Side chain changes in a minibinder against a PadR regulator

The target is a Bacillota protein containing the N-terminal domain of a PadR transcription regulator. Its binding site consists of a stretch of beta strands flanked by helices and loops, and the binder is a helical miniprotein of 63 residues. All structures and binding effects described here are computed, not measured.

Target sequence: MAREKFQTLTEQMFYILLCLQSECYGMDIMEKVRTMTNERVSVGPGTLYNLLESFVKAGMICETKVEGRRRNYLITDTGMQALETEYQRLTALTADYRQYVVSKGGHSDENNKTQI

Starting binder sequence: SPRIERRARGLVERVRRAAENAESGRRLLSRIESRAKGRGDEEMLRVVRRAMEIFEEIVAAEQ

Modelled complex:
């Protein structure tokens, strides 16, 4: 039984999933993303609830508590895997920038890898 | 308690949709229990523990 999988995560998706490593009330997520990113990333209510619904459908988060309109969420194994996959993608991307932009300005001979 | 039973069955449904297999579902329920225990949410603890029982009954029936 195949589920739709996200190819990559936007910054909003990434930080929402990071927040949901702890069980979290849906209304609190917007403030948590703002706080943990020092205001670099924000998520509006409409976008947030659309993403939460999509994450539930993809099995990336679970609604752990439902009381009327109040919903708590927690990331699943599938969601953690998506975070790990995106982390590896970003690590490769930043390593390439270091190799092809930063290293061109200084040197290119290293005996050991010092980057991820 | 009818409220606990209703909430537990709802939780089982949501966990089964989220989990790829029985083992993954058990891990998710265990994490939910741990979080409820950590915050002292006694009602949720009862809900999750009942959900764990129901989950195992369903898994056993499906083999």
């Amino acid at each position: 039984m195949a589920r739709e999988k996200f190819q990559t995560l936007t910054e909003q998706m990434f930080y929402i999933l990071l927040c949901l490593q702890s069980e979290c009330y849906g209304m609190d997520i917007m403030e948590k993303v703002r706080t943990m990113t020092n205001e670099r990333v924000s998520v509006g209510p409409g976008t947030l609830y659309n993403l939460l619904e999509s994450f539930v459908k993809a099995g990336m988060i679970c609604e752990t508590k439902v009381e009327g309109r109040r919903r708590n969420y927690l990331i699943t194994d599938t969601g953690m895997q998506a975070l790990e996959t995106e982390y590896q993608r970003l690590t490769a991307l930043t390593a390439d920038y270091r190799q092809y932009v930063v290293s061109k300005g200084g040197h290119s001979d290293e005996n050991n890898k010092t980057q991820i | 308690s009818p409220r606990i039973e209703r909430r537990a069955r709802g939780l089982v449904e949501r966990v089964r949709r989220a989990a790829e297999n029985a083992e993954s579902g058990r891990r998710l329920l265990s994490r939910i229990e741990s979080r409820a225990k950590g915050r002292g949410d006694e009602e949720m603890l009862r809900v999750v523990r009942r959900a764990m029982e129901i989950f195992e009954e369903i898994v056993a029936a499906e083999q």

In the starting model, the binder's first two helices lie against the target's strands, with salt bridges to target E23, K65, E67 and D77 around them. Each mutant is compared with the template, meaning the best design so far, which at first is the starting binder.

The first change is I32A, in the binder's second helix, where the isoleucine rests against target T64. Predicted binding under I32A is severely impaired. The mutant cannot be placed on the target with confidence, so its contacts are unknown. Alanine removes most of a branched, nonpolar side chain, probably leaving a gap over the strand.

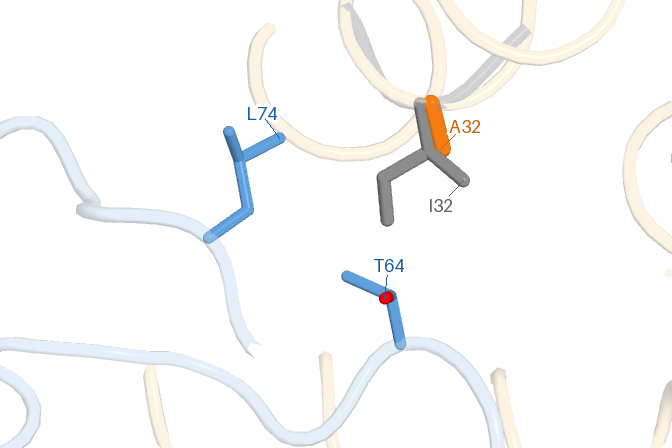
I32A laid onto the template's pose near target T64 and L74, with the old side chain in gray, the new one in orange and target residues in blue. The close-ups each come from a single predicted structure, whose polar contacts are dashed; some don't hold up in repeat predictions, and the text doesn't count them.

One turn along the same helix, binder R35 hydrogen bonds to the backbone of target Q21. With R35Q, the binder is predicted to hold the target far less tightly, and no reliable arrangement of the complex emerges. Glutamine is shorter than arginine and uncharged, and its amide may fit poorly here, though there are no contacts to check that against.

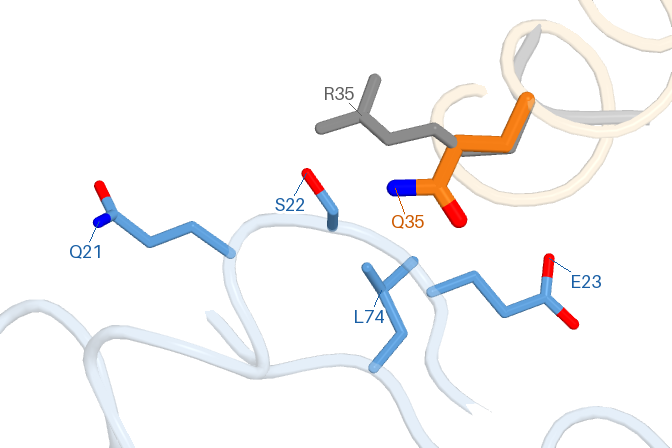
R35Q laid onto the template's pose, beside target Q21, S22, E23 and L74.

A19T modifies the loop after the binder's first helix, where the alanine only grazes target R3. Computed affinity holds about steady. The threonine finds no lasting partner, and the hydrogen bonds from binder E20 to target T78 and from binder S24 to target D77 disappear, which suggests that neither is essential. The change is not kept.

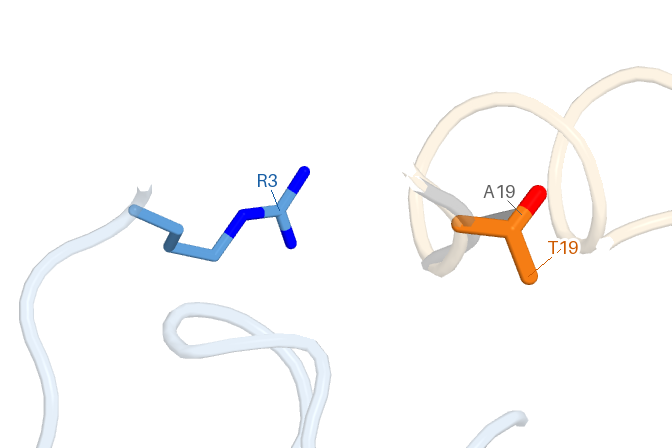
A19T shown with target R3.

M44D puts a negative charge in the binder's third helix, in place of a methionine that just brushes target T64. The M44D variant shows much better predicted binding. The aspartate lies against target K65 and forms a salt bridge with it, while binder R35 gains contact with target S22. Target K65 already pairs with binder D41 but also sits near the positive binder R7, so another carboxylate plausibly improves the local balance of charge. This mutant becomes the template.

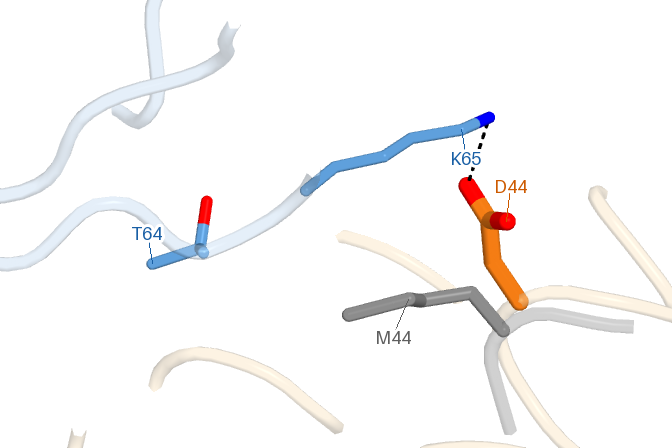
M44D shown with target T64 and K65.

I32S places a small polar side chain where the binder's isoleucine meets target T64. In the prediction, this change strongly disfavors binding, and the binder has no dependable position on the target. Serine could in principle hydrogen bond to a threonine, yet it fares as poorly as alanine did. Together they suggest that this position needs nonpolar bulk.

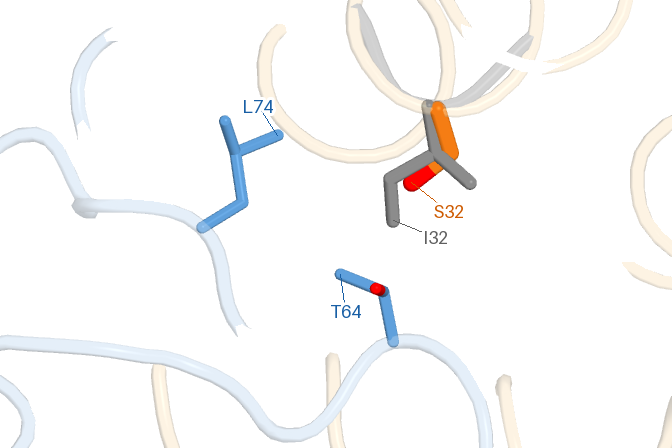
I32S laid onto the template's pose, near target T64 and L74.

Consider V15L, which enlarges a residue of the binder's first helix that makes only glancing contact with target C62. It worsens predicted binding. Leucine touches C62 just as lightly, so the contacts do not explain the loss, and the template keeps its valine.

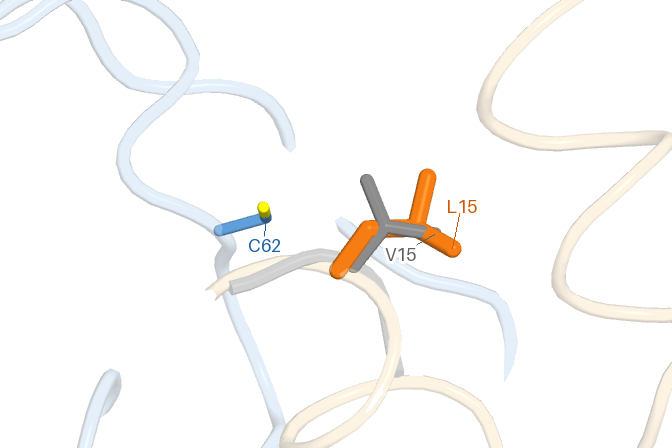
V15L shown with target C62.

A18L adds bulk at the end of the binder's first helix, where alanine skims target G59, I61, C62, T76 and T78. Modelled binding under A18L is greatly impaired. The leucine does settle against target G59 and C62, with a backbone hydrogen bond to target R3. Binder L28 also gains contact with target T76, and binder R31 a salt bridge with target D77. However, binder L11 and R14 lose their packing on target T64 and E63 respectively, and binder E20 loses its hydrogen bond to target T78. The larger side chain may act as a wedge, making local contacts while disturbing the rest of the helix.

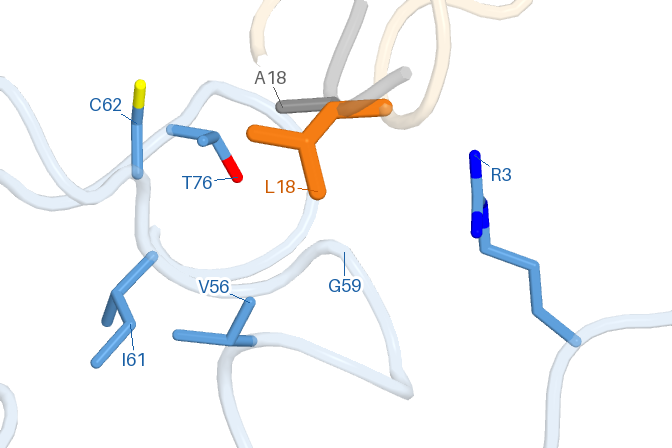
A18L among target R3, V56, G59, I61, C62 and T76.

Binder R14, in the first helix, lies along target E63 and V66 and hydrogen bonds to the backbone of E63. With R14H, the binder is expected to bind far less tightly. Histidine still touches and hydrogen bonds to E63, but no longer packs against V66. Elsewhere, binder A18 and L28 gain contact with target C62 and T76, while binder R35 loses its packing on target S22 and E23. A short, mostly neutral ring probably cannot replace arginine's reach or its positive charge beside a glutamate.

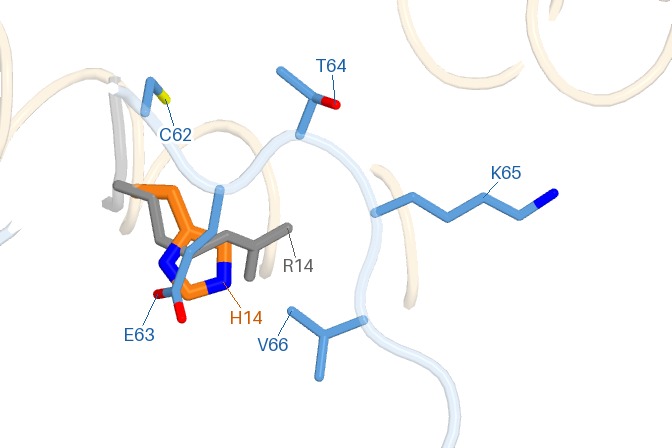
R14H alongside target C62, E63, T64, K65 and V66.

S24E alters the beginning of the binder's second helix, where serine hydrogen bonds to target D77. Predicted affinity falls sharply. The binder docks differently, leaving the glutamate in faint contact with target T64 and K65. A likely cause is repulsion, since the original arrangement would put the new carboxylate beside that of D77.

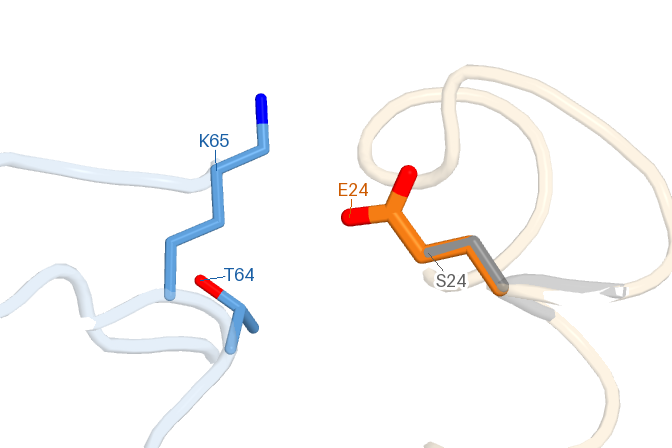
S24E near target T64 and K65, with the template binder laid onto the new pose.

D44A trims away the binder carboxylate that rests on target K65 and pairs with its charge. The D44A variant shows poorer computed binding. Alanine makes no consistent contact with the target, and binder R35 no longer packs against target S22. This reverses the contacts gained with M44D, suggesting that the aspartate contributes something beyond the removal of methionine.

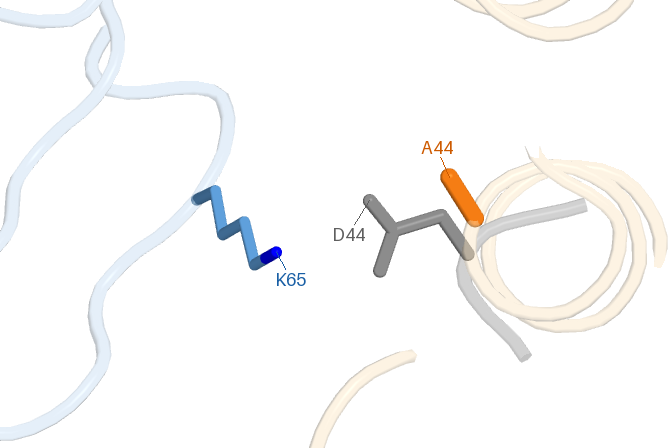
D44A shown with target K65.

Binder L11, in the first helix, presses on target T64, as binder I32 does from the second. L11V in this part of the interface is predicted to disfavor binding. Valine, one carbon shorter, hardly reaches T64, and the salt bridge between binder D41 and target K65 is lost too. Being nonpolar seems insufficient here unless the side chain is also long enough.

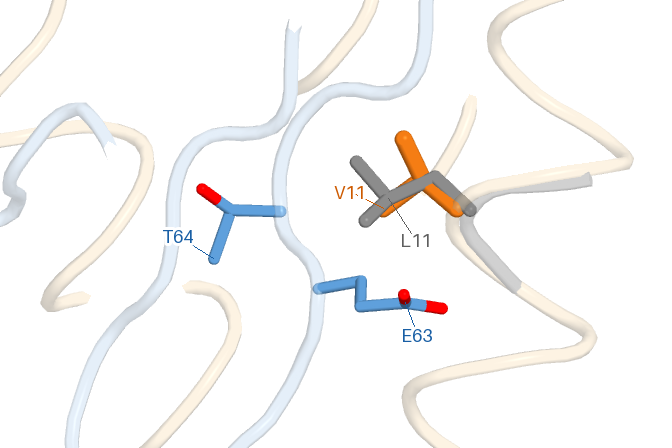
L11V shown with target E63 and T64.

Consider R14P, which replaces the binder arginine that spans target E63 and V66 and bonds to the E63 backbone. It makes modelled binding much worse. Proline only brushes target C62 and E63. Binder E20 and S24 lose their hydrogen bonds to target T78 and D77, and binder R35 trades packing on target S22 for L74. Like histidine, proline lacks arginine's length and charge, and with no backbone amide hydrogen it may also distort the helix.

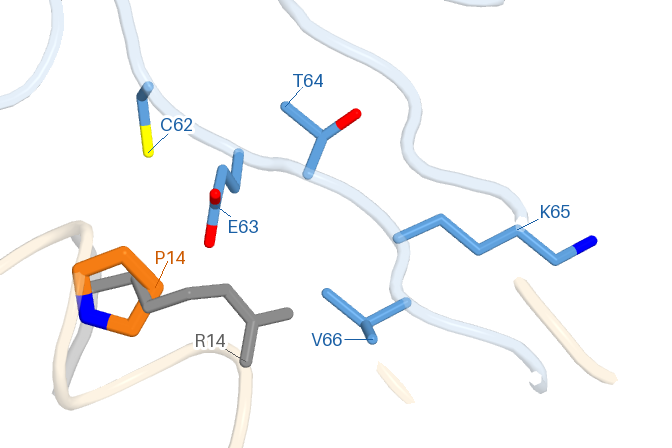
R14P alongside target C62, E63, T64, K65 and V66.

D44N keeps the shape of the binder aspartate that forms a salt bridge with target K65, but removes its charge. Predicted binding under D44N is impaired. The binder takes up a different position, in which the asparagine hydrogen bonds to target D77 and T78. With methionine, alanine and asparagine all falling short of aspartate, the negative charge looks like the useful feature at this position.

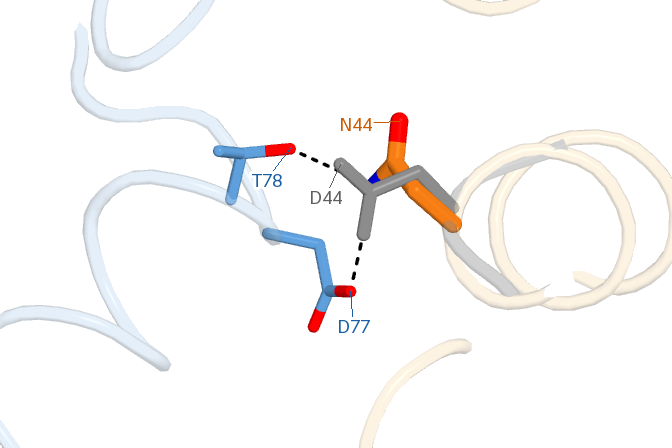
D44N near target D77 and T78, with the template binder laid onto the new pose.

In the current template, binder R35 hydrogen bonds to target S22 and lies against S22 and E23. With R35A, the binder is predicted to bind more tightly. Alanine keeps contact with E23, while binder R39 comes near the similarly charged target K65 and binder R14 loses its packing on target E63. These shifts do not account for the gain. A compact, helix-favoring residue may suit this spot better than a long polar one, which would also fit the glutamine result, although that was obtained before M44D. The template now carries M44D/R35A.

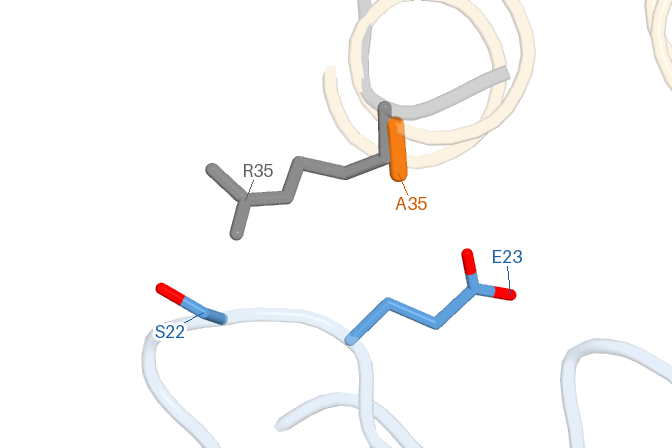
R35A shown with target S22 and E23.

V15M gives the binder a longer, flexible side chain where valine lightly touches target C62. Its computed affinity falls. Methionine makes the same marginal contact, so again the interface offers no clear explanation. Since leucine also loses ground, larger residues may disturb the packing of the binder's own helices. Valine stays.

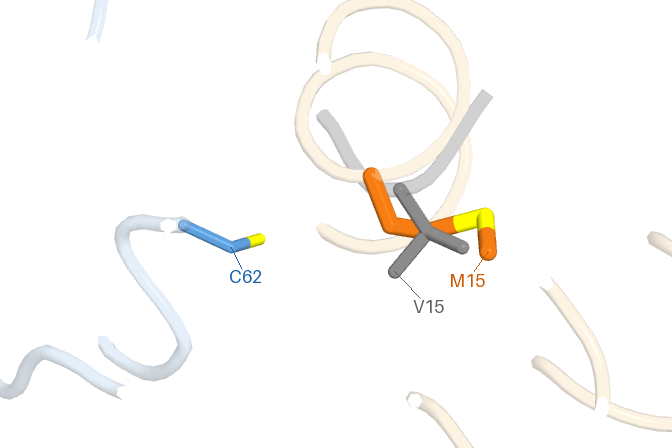
V15M shown with target C62.

Binder R31, in the second helix, rests on target L74 and hydrogen bonds to the backbones of target Q21 and I75. The R31S variant shows essentially unchanged predicted binding. Serine loses those bonds and scarcely reaches L74. Perhaps the arginine's contacts only just repay the cost of immobilizing a long side chain and stripping away its water. The template retains R31.

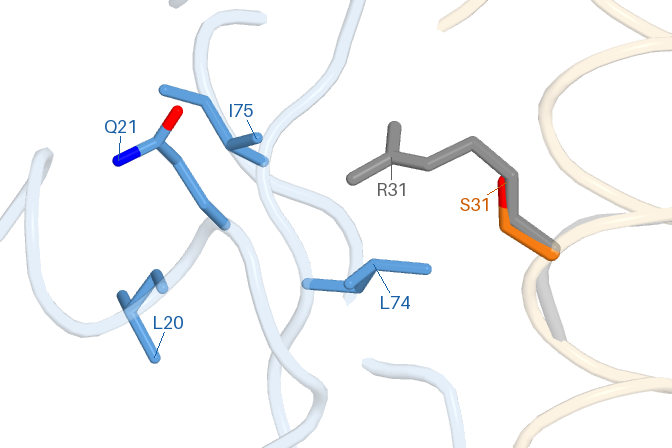
R31S among target L20, Q21, L74 and I75.

S24N puts a neutral amide in place of the binder hydroxyl that hydrogen bonds to target D77. The change has a roughly neutral influence on modelled binding. Asparagine sits against D77 without the hydrogen bond. Set beside S24E, this suggests that the bond is dispensable and that glutamate's charge or extra length is what causes trouble. The serine is kept.

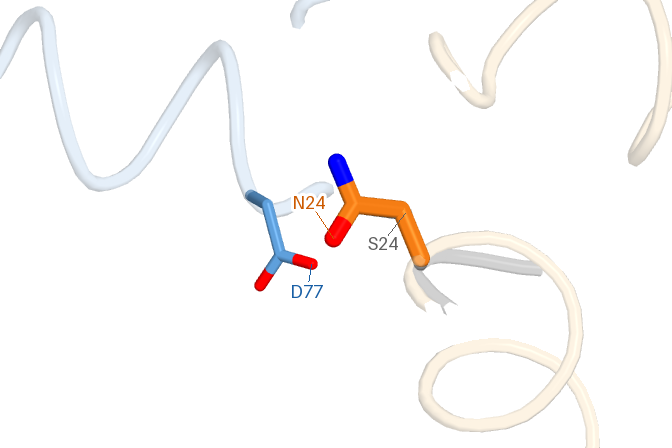
S24N shown with target D77.

The best design overall is the M44D/R35A mutant. It is predicted to bind far better than the starting binder, and its interface is modelled with confidence.

Final binder sequence: SPRIERRARGLVERVRRAAENAESGRRLLSRIESAAKGRGDEEDLRVVRRAMEIFEEIVAAEQ

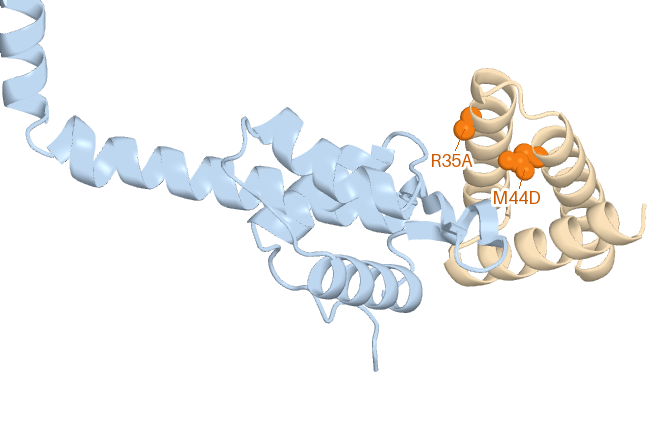
The whole final complex, with the target in pale blue, the binder in pale orange and the side chains changed by M44D/R35A as orange spheres.

The predictions favor a binder that covers the target's strands with side chains of sufficient reach. Binder L11 and I32 supply nonpolar bulk over target T64, and binder R14 supplies a long, positive side chain that bonds to the backbone of target E63 and extends to V66. Beside this patch, target K65 is best met by a negative charge, provided by aspartate at binder position 44. Smaller residues are preferred elsewhere on the binder, with valine at 15 and alanine at 18 and 35.

There is some freedom at binder positions 19, 24 and 31, which accept threonine, asparagine and serine respectively with little predicted effect. The models argue against shrinking binder positions 11 or 32, enlarging 15 or 18, placing histidine or proline at 14 or glutamine at 35, neutralizing 44, and putting glutamate at 24 opposite target D77.